Biochemist: The target is the Pseudomonas pyocin activator protein PrtN: MKTAFILMAQYDGLAVIPLGRVCADYFPHLSPTKMKIKIACGEIRLPLIAMERSQKSSRGVHVADLAEYIDARRAEAQKGM

The starting binder is a nanobody, numbered sequentially along its chain: QVQLVESGGGLVQAGGSLRLSCAASGIILGIEIAGWYRQAPGKERELVAGISSGGSDTYYADSVKGRFTISRDNAKNTVYLQMNSLKPEDTAVYYCAALSRRRDSGTYWGQGTQVTVSS

Where do they meet?

Structural biologist: The nanobody covers helical Phe5 and Met8 of the target, its loop from Asp12 to Ala15, and a patch containing its His62 and acidic Asp65 and Glu68. Every structure and every effect on binding here is computed rather than measured.

Biochemist: The first candidate carries the binder swaps Ser52Ile + Tyr59Met + Leu99Ile + Thr107Phe. Ser52 grazes target Met1 and Phe5, Tyr59 rests on that Phe5, Leu99 contacts target Met8, Ala15 and His62, and Thr107 hydrogen-bonds to the target's Gly13 backbone. Does this strengthen or weaken the complex?

Structural biologist: It weakens it greatly in the prediction, leaving no reliable pose. Phenylalanine lacks threonine's hydrogen-bonding hydroxyl, which may matter, but the swaps cannot be separated. The start remains our reference, the best design so far.

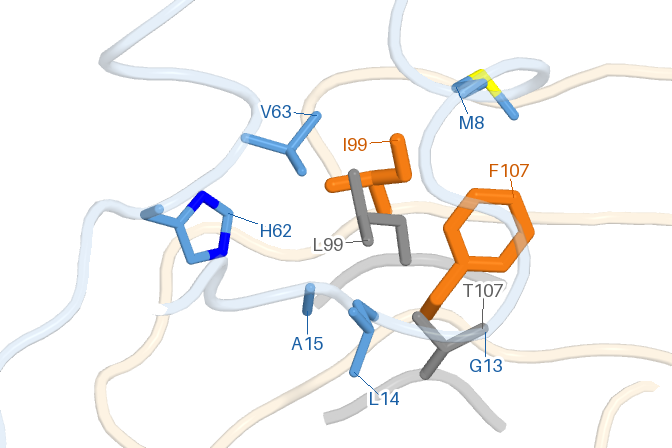
Leu99Ile + Thr107Phe near target Met8, Gly13 and His62, with old side chains gray, new ones orange and target residues blue. These views use one predicted model apiece and draw its polar contacts as dashes; some don't hold up in repeat predictions, and the text doesn't count them.

Biochemist: Predict the consequence of Leu99Asp + Ser100Lys + Arg101Thr for target engagement. Next to Leu99, the Ser100 backbone hydrogen-bonds to target His62, while Arg101 touches target Ala64 and forms salt bridges with target Asp65 and Glu68.

Structural biologist: Probably much weaker engagement. No dependable pose emerges. Putting a carboxylate against the target's hydrophobic Met8 could be costly, as could removing the salt bridges.

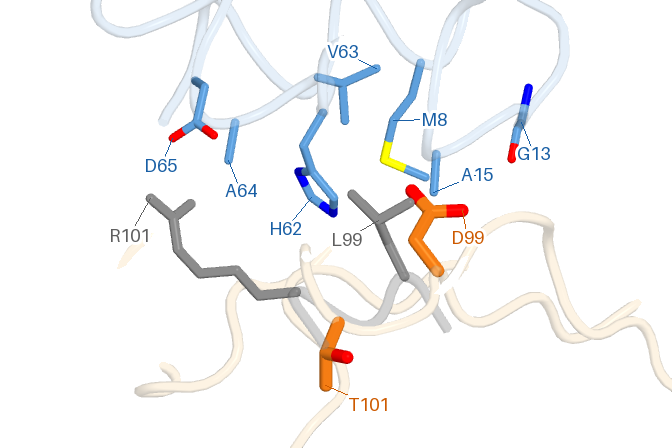
Leu99Asp + Arg101Thr beside target Met8, His62 and Asp65.

Biochemist: How would you categorise Ser100Ala + Arg101Thr + Arg103Lys + Gly106Leu? Ser100 and Arg101 hold that same patch, Arg103 has no lasting contact, and Gly106 brushes target Ala15.

Structural biologist: As affinity-reducing, by prediction. Ala100 and Thr101 only skim target His62, while Lys103 and Leu106 add nothing. Binder Arg102 takes over both salt bridges, which may cushion the loss.

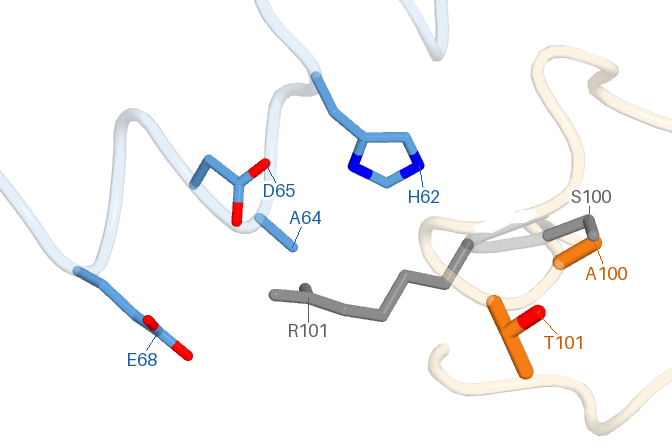
Ser100Ala + Arg101Thr with target His62, Asp65 and Glu68.

Biochemist: What's the verdict on Ile51Met + Asp57Leu + Arg101Leu? Ile51 just reaches target Phe5, Asp57 lies against target Met1 and Phe5, and Arg101 pairs with the acidic patch.

Structural biologist: Unfavourable, with far weaker binding expected. The pose is uncertain, but leucine cannot replace arginine's charge pairing, which plausibly contributes.

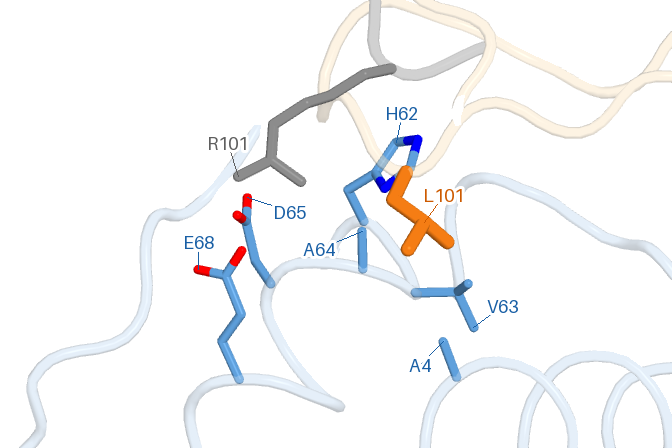
Arg101Leu overlaid on the reference pose, near target Ala64, Asp65 and Glu68.

Biochemist: Does Ile51Phe + Ser52Tyr + Leu99Ala + Thr107Lys strengthen or weaken the complex? Ile51 and Ser52 border target Phe5, Leu99 covers target Met8, and Thr107 bonds to the target loop.

Structural biologist: It is predicted to weaken it severely, with no settled pose. Alanine may leave a hydrophobic gap, lysine may miss the backbone bond, and the new rings could crowd the interface.

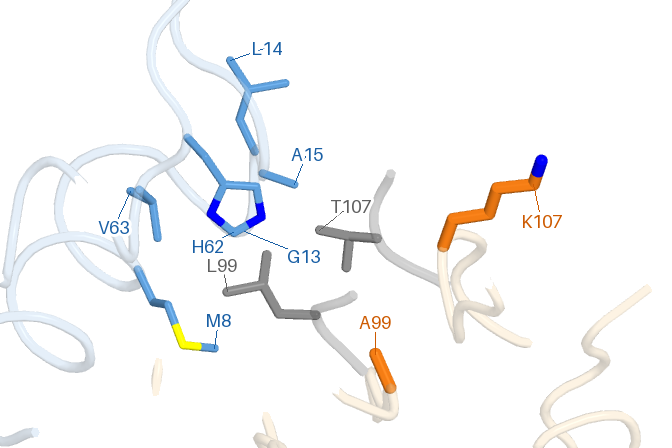
Leu99Ala + Thr107Lys overlaid on the reference pose, near target Met8, Gly13 and Ala15.

Biochemist: What would Gly50Trp + Asp57Val + Leu99Ser do to engagement? Gly50 lightly touches target Phe5, Asp57 leans on it, and Leu99 meets target Met8.

Structural biologist: Probably weaken it sharply. No convincing pose forms. Tryptophan may not fit where glycine sits, and small, polar serine seems a poor cover for methionine.

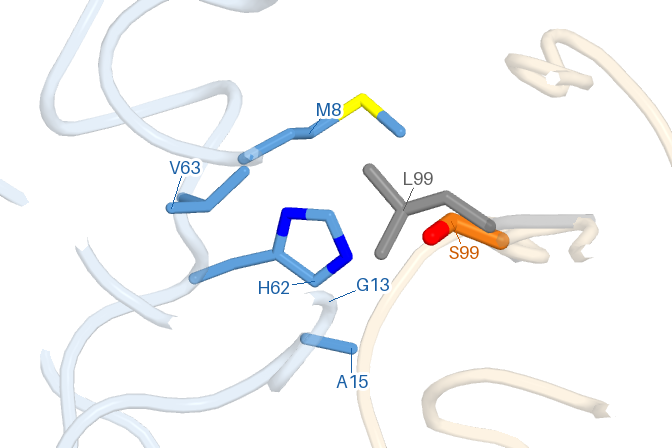
Leu99Ser overlaid on the reference pose, near target Met8, Ala15 and His62.

Biochemist: Categorise Leu99Ile + Ser105Pro, both in CDR3. Leu99 lies among target Met8, Ala15 and His62, while Ser105 has no stable partner.

Structural biologist: Predicted to be affinity-enhancing, so this becomes the reference. Ile99 keeps target Met8 and Ala15 and trades His62 for Val63. Pro105 grazes target Val16, Ile49 and His62. Isoleucine's branching may fit better, or proline may stiffen the loop. Evidently Leu99Ile need not have caused the first candidate's loss.

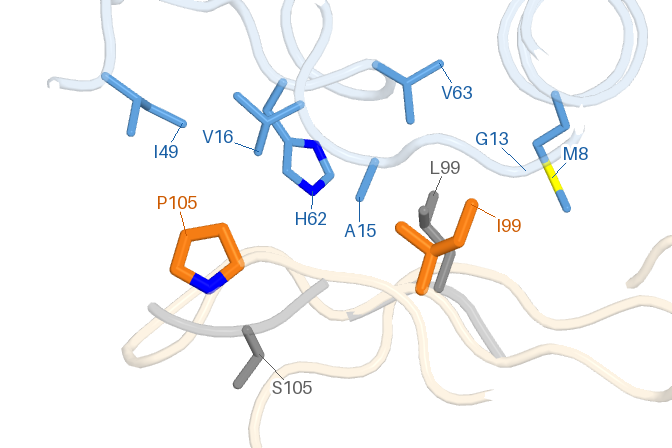
Leu99Ile + Ser105Pro among target Met8, Val16, His62 and Val63.

Biochemist: Your verdict on Asp57Met + Tyr59Ser + Ser100Pro + Arg101Leu? Asp57 and Tyr59 contact target Phe5, Ser100 bonds to target His62, and Arg101 makes its salt bridges.

Structural biologist: Unfavourable, with much weaker modelled binding. Met57, Ser59 and Pro100 keep their predecessors' contacts, but Leu101 merely brushes target His62. Binder Arg102 steps in at target Asp65 but not Glu68, so reduced charge pairing may be part of the cost.

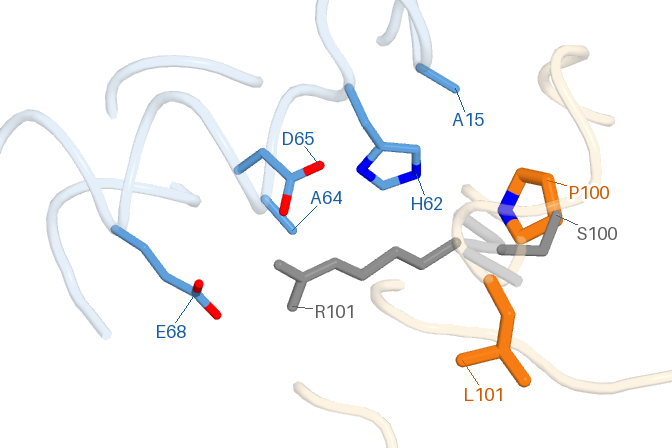
Ser100Pro + Arg101Leu near target His62, Asp65 and Glu68.

Biochemist: Does Ser52Ala + Gly54Lys, in CDR2, make the complex stronger or weaker? Ser52 now rests on target Met1, and Gly54 has no steady contact.

Structural biologist: Neither, as predicted, so the reference stays. Ala52 still meets target Met1 and Lys54 finds no partner, suggesting that serine's hydroxyl is dispensable.

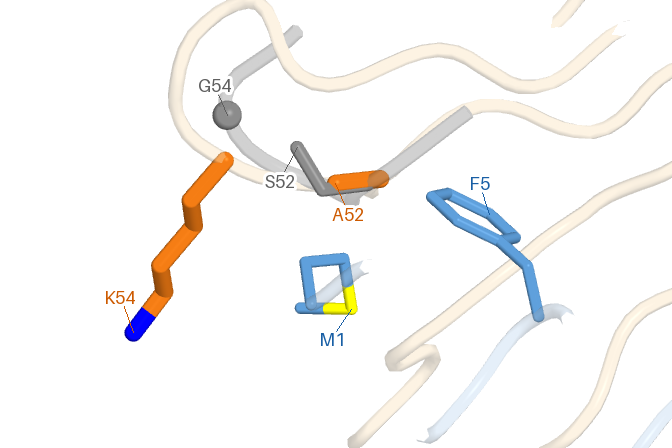
Ser52Ala + Gly54Lys with target Met1 and Phe5.

Biochemist: Predict the effect of Leu29Asp + Glu32Tyr + Ser52Ala + Gly55Ser. Of the old residues, only Ser52 steadily touches the target, at Met1.

Structural biologist: Probably stronger engagement, and all four swaps join the reference. Tyr32 in CDR1 lies across target Met1, Ala4 and Ala64, and binder Ile33 also gains that Ala4. Ala52 keeps target Met1, which Ser55 brushes. An aromatic ring plausibly suits this nonpolar surface better than glutamate, though its contribution is not isolated.

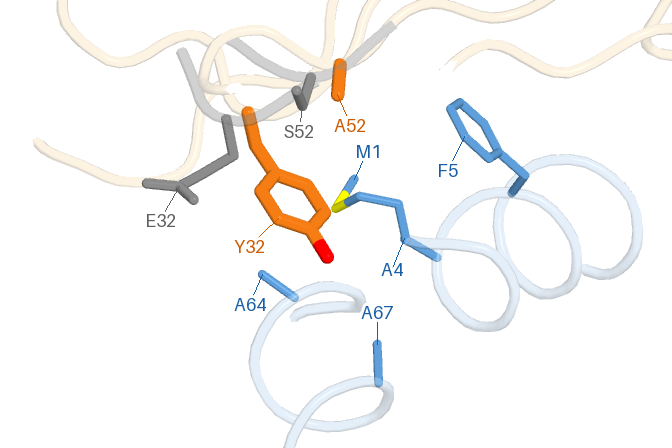
Glu32Tyr + Ser52Ala with target Met1, Ala4 and Ala64.

Biochemist: Which category fits Ile28Thr + Ser100Val? Ile28 has no lasting contact, and Ser100 makes the backbone bond to target His62.

Structural biologist: Affinity-neutral, by computation, so neither is adopted. Val100 loses the bond, but binder Arg102 supplies one, touches target Ala64 and pairs with target Asp65. That may also offset some lost packing by binder Tyr32, Tyr37 and Asp57.

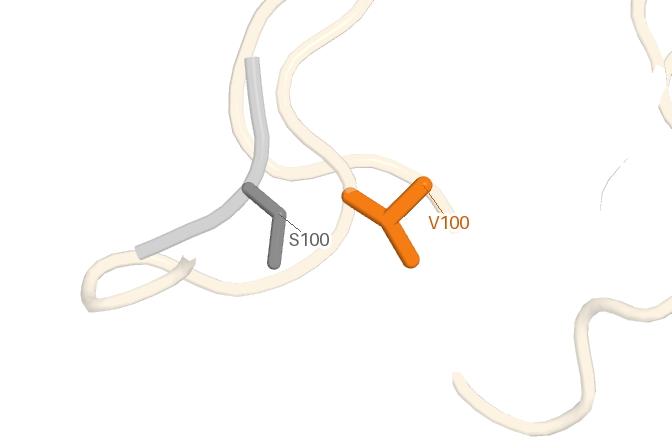
Ser100Val, with no target residue close enough to draw.

Biochemist: What's the verdict on Ile33Val + Gly35Phe + Asp57Thr + Thr107Lys? Ile33 covers target Ala4, Phe5 and Met8, Gly35 skims that Met8, Asp57 meets target Met1 and Phe5, and Thr107 bonds to the target backbone at Gly13 and Ala15.

Structural biologist: Strongly unfavourable for predicted binding, with no trustworthy pose. Phenylalanine may clash in glycine's small space, valine offers less packing surface, and the backbone bonds may be lost.

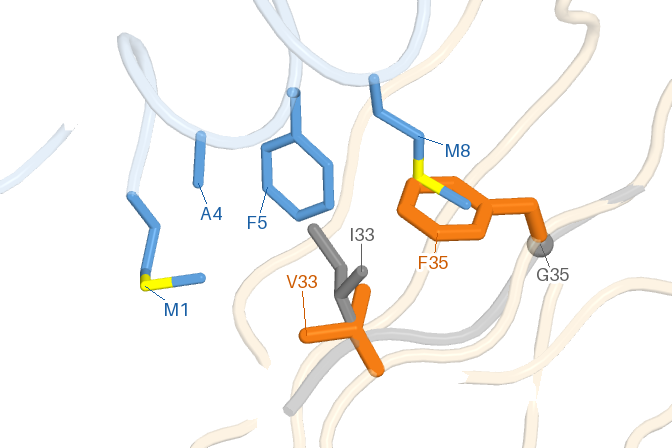
Ile33Val + Gly35Phe overlaid on the reference pose, near target Ala4, Phe5 and Met8.

Biochemist: Does Ile28Thr + Arg102Ser strengthen or weaken the complex? Neither old residue consistently touches the target in the reference.

Structural biologist: It greatly weakens the modelled complex. Neither new residue makes steady contact, yet binder Asp57 loses target Phe5, Ile99 loses target Val63, and Ser100 loses its bond to target His62. Since Ile28Thr is tolerated alongside Ser100Val, I suspect Arg102 helps through loop shape or charge.

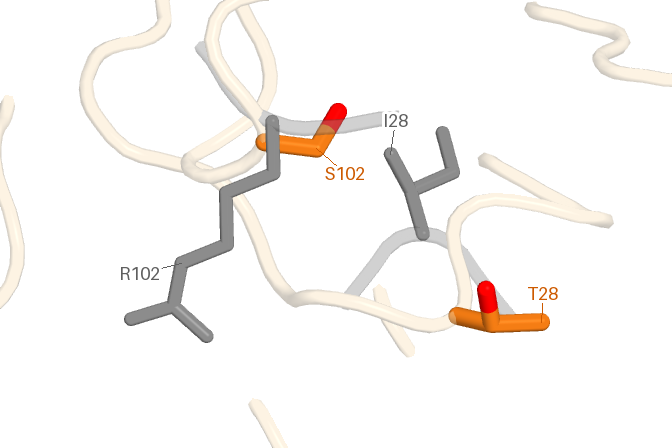
Ile28Thr + Arg102Ser, with no target residue within drawing range.

Biochemist: What do you expect from Ile28Thr + Gly30Ser + Gly54Lys? None of these positions has a regular target partner.

Structural biologist: Probably stronger engagement, making this the reference. The new residues also lack steady contacts. Binder Thr107 gains packing against target Gly13, but the contacts do not really explain the improvement.

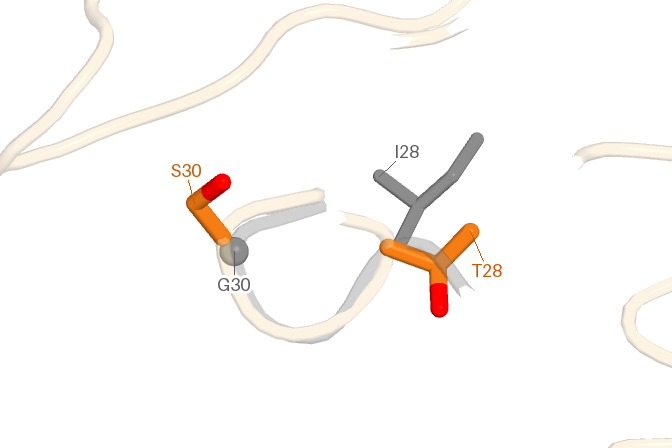
Ile28Thr + Gly30Ser, with no target residue near enough to show.

Biochemist: Categorise Gly50Ala + Ile51Leu + Pro105Leu. Gly50 and Ile51 graze target Phe5, and Pro105 grazes target Val16 and His62.

Structural biologist: Affinity-reducing, in the prediction. Yet Ala50 now presses on target Phe5 and Met8, Leu105 meets target Ile49 and His62, and Leu51 changes little. The added contacts do not account for a loss; crowding or a looser loop might.

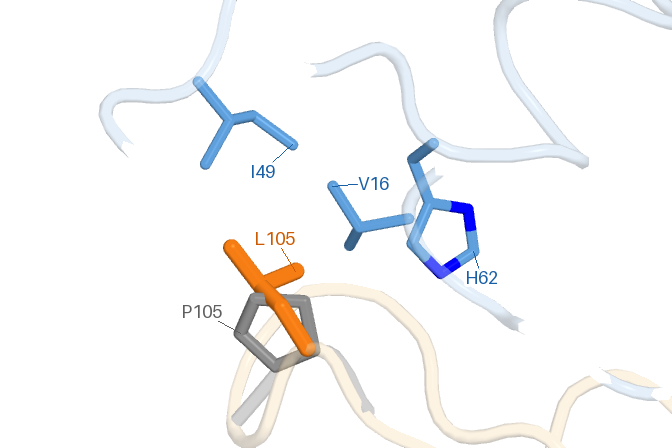
Pro105Leu beside target Val16, Ile49 and His62.

Biochemist: And the verdict on Asp57Gln + Tyr59Gln + Thr107Val? Asp57 and Tyr59 lie against target Phe5, and Thr107 bonds to target Gly13 and Ala15.

Structural biologist: Unfavourable, with far weaker predicted binding and no reliable pose. Valine resembles threonine without the hydroxyl, so lost hydrogen bonds are plausible, though losing the Tyr59 ring could matter too.

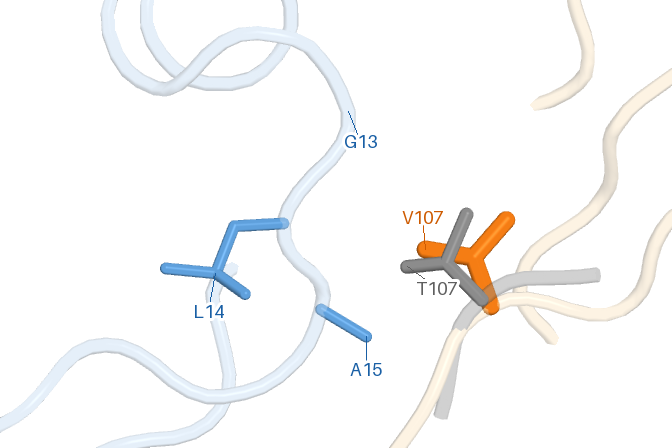
Thr107Val beside target Gly13, Leu14 and Ala15.

Biochemist: Which design comes out best overall?

Structural biologist: The one carrying Ile28Thr + Leu29Asp + Gly30Ser + Glu32Tyr + Ser52Ala + Gly54Lys + Gly55Ser + Leu99Ile + Ser105Pro. It has a confidently modelled interface and is predicted to bind far better than the start: QVQLVESGGGLVQAGGSLRLSCAASGITDSIYIAGWYRQAPGKERELVAGIASKSSDTYYADSVKGRFTISRDNAKNTVYLQMNSLKPEDTAVYYCAAISRRRDPGTYWGQGTQVTVSS

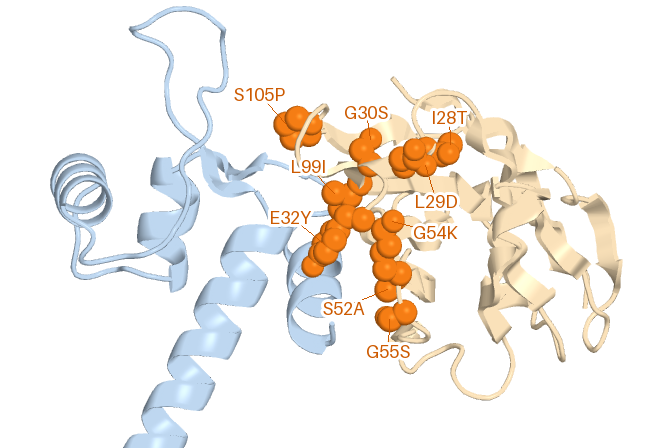
The final complex, with the target pale blue, the binder pale orange and side chains that differ from the start as orange spheres.

Biochemist: So what does this target want from a binder?

Structural biologist: The predictions favour hydrophobic and aromatic cover for target Met1, Ala4, Phe5 and Met8, supplied by binder Tyr32, Ile33, Leu47, Tyr59 and Ile99. Polar anchors surround it: binder Tyr37 and Thr107 hydrogen-bond to the target backbone around Gly13, and the CDR3 backbone bonds to target His62. Positive side chains meet the acids, with binder Arg45 at target Asp12 and binder Arg101 at target Asp65 and Glu68.

They also favour keeping binder Arg102 and Pro105, despite their sparse contacts. They argue against small or polar residues at binder position 99, uncharged ones at 101, replacing Asp57 or Thr107, and adding bulk at Gly35 or Gly50. Because every candidate combines swaps, each of these preferences remains an inference.